Substitutions in a nanobody against a Brassica zinc-binding domain protein

The target is a reverse transcriptase zinc-binding domain-containing protein from Brassica.

Target sequence: MLLNRSPTRDRLLSWGLQTDPLCLLCNRENESRNHLFFSCTYSASVWNHFSIGLGINSPSASWDDVAHSLLSQSGSRHRNYLSIVTWQATIYDLWWERNDRLHRGNHRSPDLTIKKISSTIKNRISALTPENNPLASELIQLWFSLFPA

Starting nanobody, numbered sequentially along the chain: QVQLVESGGSLVQPGGSLRLSCAASGRIDDDYEMGWFRQAPGKEREFVAAILLLLDITNYADSAKGRFTLSRDNTKNTVYLQMNSLKPDDTAVYYCAARLLGGFIKKEEEVDYWGQGTQVTVSS

This is the structural model for those sequences.
């Protein structure tokens, strides 16, 4: 599972703190953590796909506000799980794309990044232990209802 | 199946300190929230503190803020509750709790797995 490599808040924050002046994803504005993940047109197109489907309110332009919003959601346990893991996967893959551009010059379209994140979420749900917990079956059903193929 | 084993409960004097441990066996990954509830005699089980492993975010009950610190060992499936400035009102059975993440744990009904509990007694 991809998230074993970046489980801590400190690691996510350190990834965002040492950036070039221009954002590698959009190449139009200076890169900051808030720009990279919220105001960048590339990142916004990726996150808007998922946040609209999951019914997540538009974040204020602050990382801490989004994290608190996701952890404080009222709603079904299933939707809350999907919201949290999809947000984490989105942040991870945006950071990965930014680094891949920096170090290798490879570029993925926002559509391809969306497809990769979707595959990651489906694989994550499939890796849950299904023994006495029907949650995995319900999670995959909910995912396909929100993001039909 | 996840099993949770607490340790560290003891008798201490007011103002003292105690460190509780909870070791998870079985399959625990970053998709889990782990934490502590407590139950005093004649009272309902109440939330104390929890950590969302995926984001390393901790949440504390008002009664615990400033006195208790929740931490984890990244190399083991273990969380620790450091309890300082203990008061007689902290006397309770302390239960380790875990669940698949879904936001901050609010109520005991949301917990998927419980430990057996460890007794903490604060008495002169």

All structures and effects on binding described here are computed estimates, and none has been tested by experiment.

1. Q: Nanobody L52 in CDR2 rests on target L71. L100 in CDR3 lies against target Y81, L128 and L135, with a backbone hydrogen bond to target R77. What do L52V and L100F do together? A: The mutant is far superior by the score and becomes the parent sequence, the running best on which later mutants are built. Both new residues keep the old partners, so the contacts alone do not explain the gain. Phenylalanine may fill its largely hydrophobic site better, but neither substitution is tested alone.

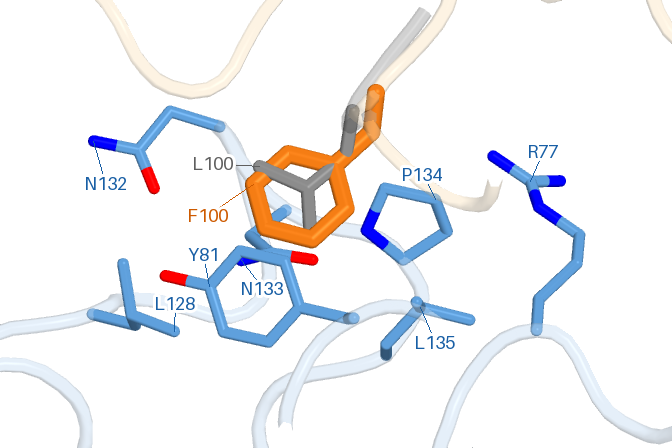
L100F near target R77, Y81, L128 and L135, with the old side chain gray, the new one orange and target residues blue. These views use one predicted model apiece and draw its polar contacts as dashes; the description keeps to bonds found in a majority of the models.

2. Q: K106 in CDR3 has no steady contact with the target. How does K106T fare? A: It scores about level with the parent sequence and is not kept. Threonine finds no partner either, which suggests that this charge matters little to the interface.

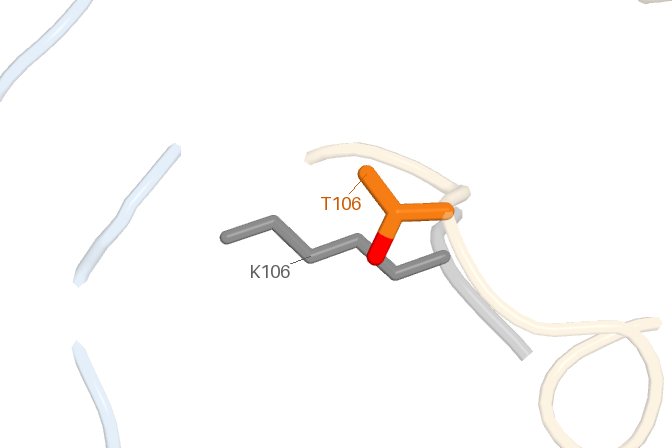
K106T, with no target residue near enough to draw.

3. Q: In CDR2, L54 sits against target V85 and Q88, while D56 has no lasting partner. What follows from L54V with D56Y? A: The model makes this mutant less likely to bind, and the parent sequence stays. V54 keeps target Q88 but loses V85, and Y56 adds no contact. The shorter side chain at 54 probably gives up useful hydrophobic packing.

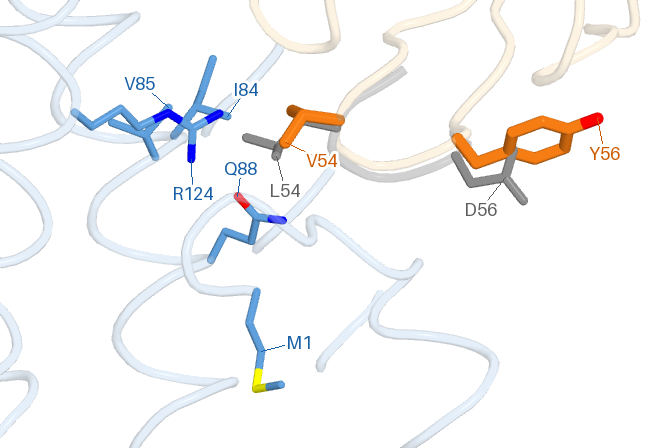
L54V and D56Y, with target I84, V85 and Q88.

4. Q: G103 in CDR3 only grazes target L71 and I84. What is the effect of G103D? A: The mutant is inferior by the score and is dropped. D103 just brushes target L71, Q73 and N80. Nanobody R27 gains target N132, but L55 loses target Q88 and F104 loses target H68. The loop may depend on glycine's small size or backbone freedom.

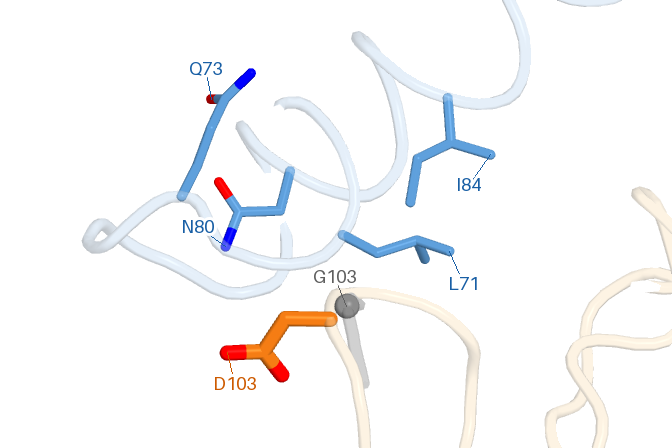
G103D beside target L71, Q73, N80 and I84.

5. Q: D29 in CDR1 makes no stable target contact. Does D29N change anything? A: By the model, binding is about as likely as before, so the parent sequence stands. Asparagine also stays clear of the target, and the negative charge appears dispensable.

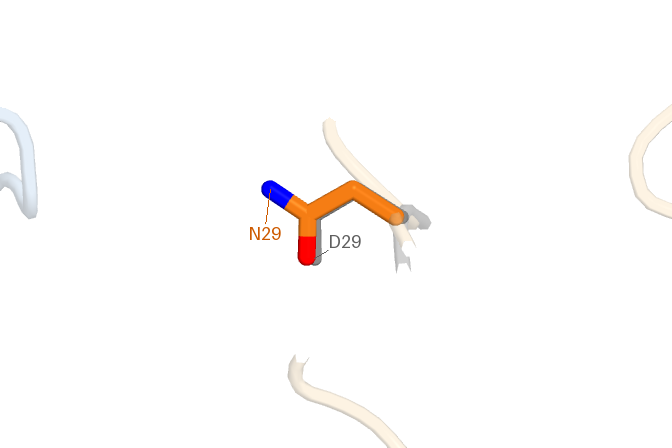
D29N, with no target residue within drawing range.

6. Q: In CDR3, R99 lies near target R77, another positive charge. F104 rests on target H68 and L71 and shares a backbone hydrogen bond with L71. How do R99V and F104W perform? A: The score is essentially unchanged, and neither is retained. V99 hardly meets target R77, while W104 contacts target H68, L71 and S72 without the hydrogen bond. The nanobody shifts, parting V52 and L55 from target L71 and F100 from target Y81. Relief of charge repulsion may offset these losses.

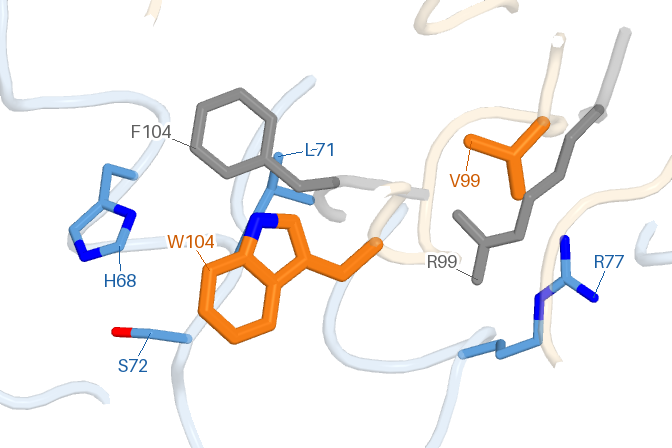
F104W and R99V, with target H68, L71, S72 and R77.

7. Q: L54 in CDR2 covers target V85 and Q88, and D56 has no steady partner. What about L54D with D56I? A: This mutant is far less likely to bind, by the model, and is discarded. D54 hydrogen-bonds to target Q88 but loses V85, I56 gains nothing, and nanobody L55 leaves target L71. One hydrogen bond probably cannot repay putting a charge on a hydrophobic surface, though D56I may share the cost.

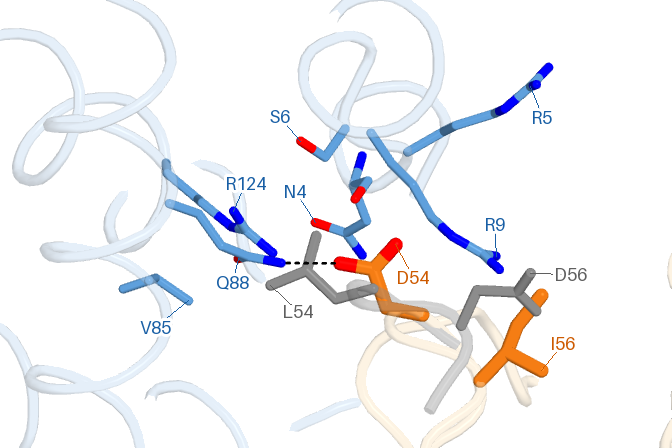
L54D and D56I near target V85, Q88 and R124.

8. Q: G103 in CDR3 lies at the fringe of target L71 and I84. How does G103L compare? A: It is inferior by the score, leaving the parent sequence in place. Leucine settles against target N80, to no benefit. Since a charged and a hydrophobic side chain both cost something here, the likely issue is room or loop shape.

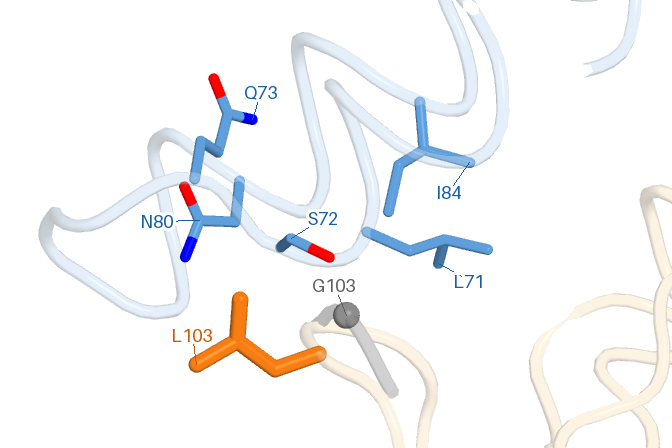
G103L with target L71, N80 and I84.

9. Q: D30 in CDR1 skims target R124, and G103 skims target L71 and I84. What happens with D30W and G103T? A: The model rates binding as less likely, and both are set aside. W30 lies on target R124, and T103 meets target L71, S72, Q73 and N80. The nanobody moves, bringing D56 to target R9 and F100 to target N132. It loses the D31 salt bridge to target R124, F100's contact with target Y81 and G102's backbone bond to target N80. The new contacts seem to displace better ones, and either substitution could be responsible.

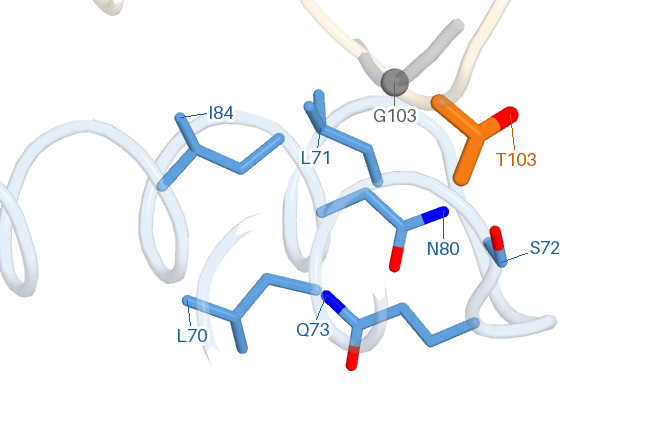
G103T among target L71, S72, Q73 and N80.

10. Q: L54 in CDR2 touches target V85 and Q88. What does L54V do by itself? A: The mutant is inferior by the score and is not adopted. Valine again reaches Q88 but not V85, although nanobody R27 picks up target N132. L54V is thus costly without D56Y, probably because it lacks leucine's reach.

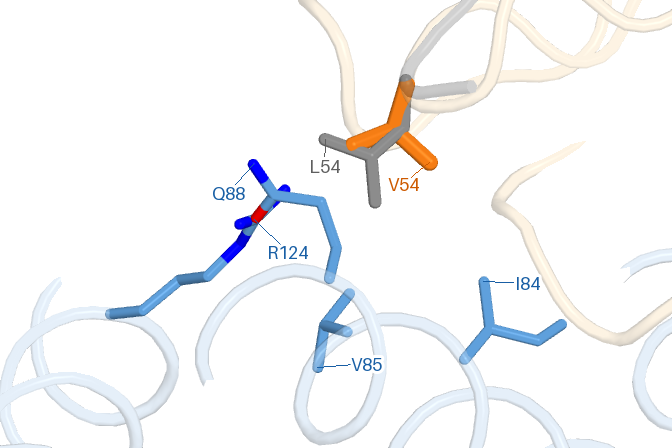
L54V facing target I84, V85 and Q88.

11. Q: R99 in CDR3 sits close to the like charge of target R77. What comes of R99A? A: The mutant is more likely to bind, by the model, and becomes the parent sequence, now carrying L52V, R99A and L100F. Alanine has no steady target contact. Nanobody E110 lies against target R77 and takes over the salt bridge to it from D112. Removing repulsion is the likely benefit, one that F104W may have masked in mutant 6.

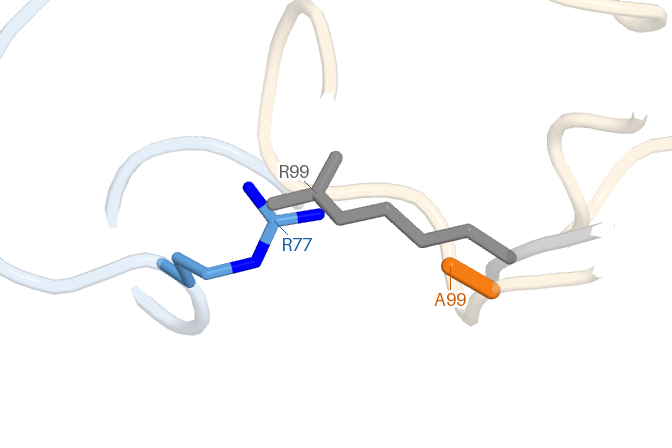
R99A and target R77.

12. Q: Y32 in CDR1 hydrogen-bonds to target N132. F104 in CDR3 holds target H68 and L71, with its backbone bond to L71. How do Y32F and F104P fare? A: The pair is inferior by the score and is not kept. Both hydrogen bonds vanish, consistent with phenylalanine lacking the hydroxyl and proline the backbone NH. P104 only brushes target L71, Q73 and N80. As the nanobody shifts, L55 trades target L71 for I84, and F100 trades target Y81 and L128 for N133 and P134. Either substitution may have loosened the fit.

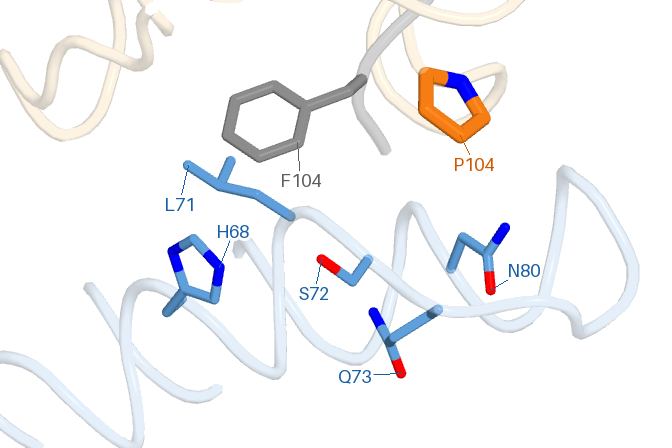
F104P near target H68, L71, Q73 and N80.

13. Q: D30 in CDR1 is in faint contact with target R124, and the backbone of G102 in CDR3 hydrogen-bonds to target N80. What do D30S and G102Y bring? A: The score shows no clear difference, so the parent sequence remains. S30 hydrogen-bonds to target R124, and Y102 gives up the N80 bond to lie against target R77, H78 and Y81. Nanobody F100 loses its bond to target R77 and its contact with L139, while L101 loses target Y81. Gains and losses appear to cancel.

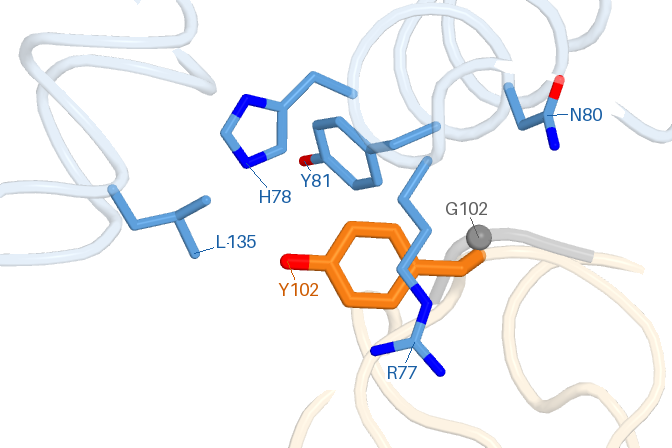
G102Y with target R77, H78, N80 and Y81.

14. Q: Y32 bonds to target N132, and F104 sits on target H68 and L71, backbone-bonded to the latter. What is the result of Y32K with F104Y? A: Binding is less likely, by the model, and the mutant is dropped. K32 has no steady partner, and Y104 contacts target Q73 instead of H68 and L71. Nanobody L55 and F100 slide just as in mutant 12. An aromatic ring at 104 does not guarantee the original fit, but the loss of Y32, common to both mutants, could also explain the shift.

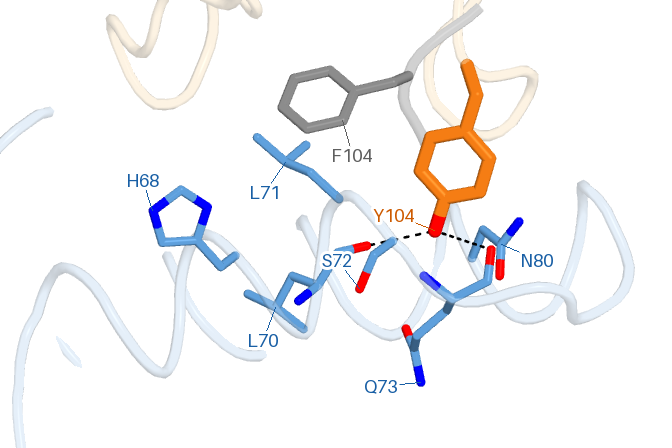
F104Y near target H68, L71 and Q73.

15. Q: In CDR3, L101 nestles against target Y81 and I84, and F104 against target H68 and L71. How do L101Q and F104V perform? A: The mutant is far inferior by the score and is discarded. Q101 merely grazes target R77, Y81 and L135, and V104 grazes L71 without the backbone bond. In the shifted complex, nanobody L54 and L55 reach target I84 and I57 reaches target A67, but L55 loses target L71 and F100 loses target Y81 and L128. Making one hydrophobic anchor polar and shrinking another probably unseats the loop.

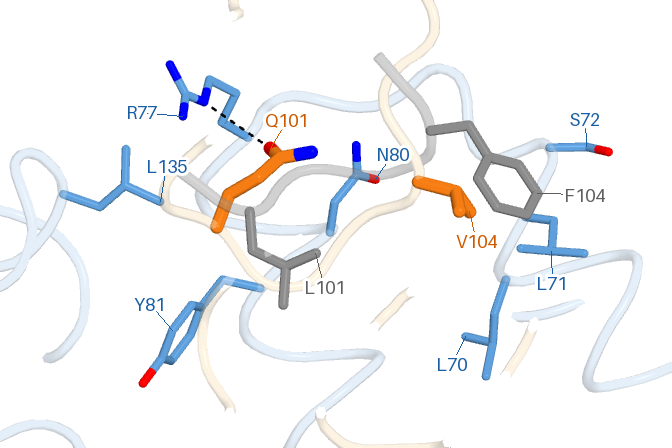
L101Q and F104V with target L71, R77, Y81 and L135.

16. Q: D31 in CDR1 touches and hydrogen-bonds to target Y81 and forms a salt bridge with target R124. G103 lightly meets target L71, R77 and I84. What follows from D31E with G103W? A: By the model, this mutant is far less likely to bind, and the parent sequence stays. E31 keeps the aspartate's interactions and adds target L128, while W103 lies on target R77. The nanobody shifts, pulling V52 and L55 off target L71 and F100 off target Y81. Given the other results at 103, tryptophan is the likelier cause, though it is not tested alone.

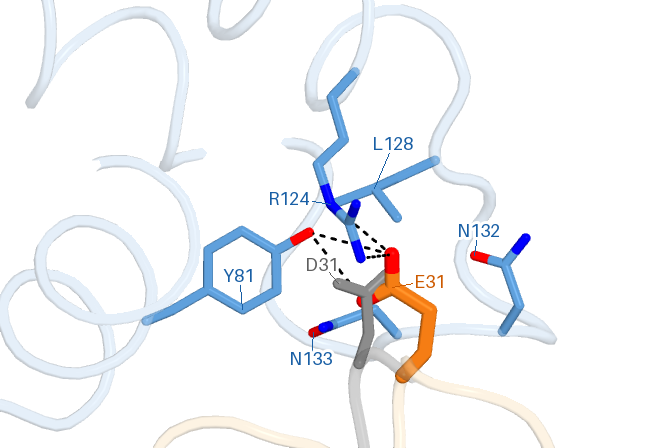
D31E beside target Y81, R124 and L128.

17. Q: F100 in CDR3 contacts target Y81, L128, L135 and L139 and backbone-bonds to target R77. F104 contacts target H68 and L71 and backbone-bonds to L71. What do F100W and F104W do? A: The mutant is inferior by the score and is not retained. The nanobody shifts, and W100 keeps the R77 bond but exchanges its packing partners for target N132, N133 and P134. W104 keeps only its packing against target L71, and the salt bridge to target R77 reverts from nanobody E110 to D112. Tryptophan may be too bulky for the site at 100, though F104W may contribute.

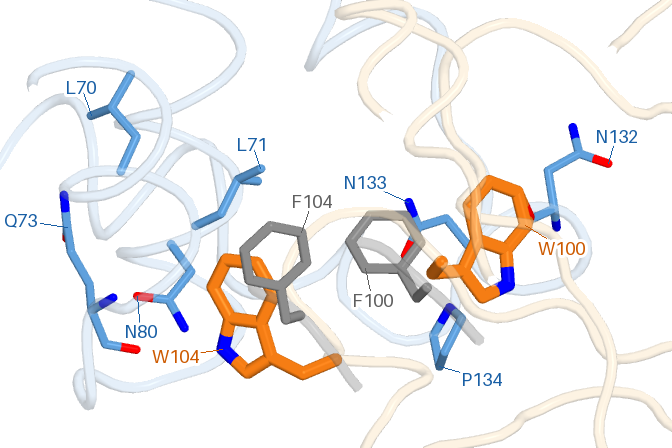
F100W and F104W with target L71, N132, N133 and P134.

The best design is mutant 11, carrying L52V, R99A and L100F. It is far superior to the start by the score, and its interface is predicted with confidence.

Final sequence: QVQLVESGGSLVQPGGSLRLSCAASGRIDDDYEMGWFRQAPGKEREFVAAIVLLLDITNYADSAKGRFTLSRDNTKNTVYLQMNSLKPDDTAVYYCAAAFLGGFIKKEEEVDYWGQGTQVTVSS

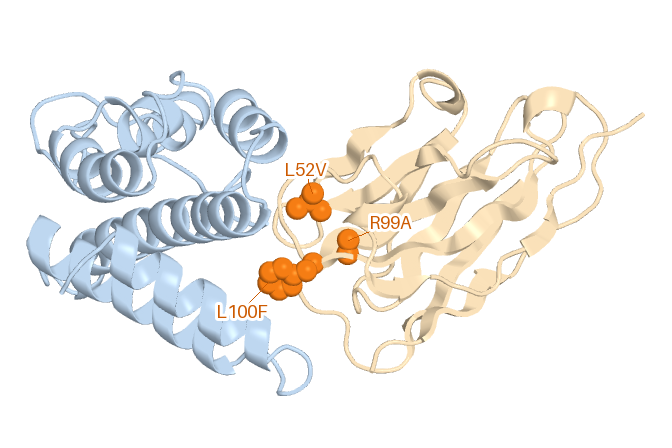
The final complex, with the target pale blue, the nanobody pale orange and the side chains changed from the start as orange spheres.

The predictions favor a binder that covers this mostly helical surface with well-fitted hydrophobic side chains. In CDR3, that means phenylalanine at 100 against target Y81, L128, L135 and L139, leucine at 101 against target Y81 and I84, and phenylalanine at 104 against target H68 and L71. In CDR2, V52, L55 and I57 gather around target L71, L55 also reaches target W87 and Q88, and leucine at 54 extends to target V85.

Polar contacts complete the predicted interface: an acid at nanobody 31 for target Y81 and R124, Y32 for target N132, and E110 for target R77, with a small neutral residue at 99. The nanobody backbone at 100, 102 and 104 bonds to target R77, N80 and L71, respectively. Nanobody positions 29 and 106 tolerate the substitutions tried.

The models argue against a positive charge at 99, a shorter or charged residue at 54, and replacing glycine at 103. They also caution against changing Y32, F100, L101 or F104, although that evidence comes from paired substitutions. Added contacts bring no predicted gain when they draw the nanobody away from target L71 and Y81.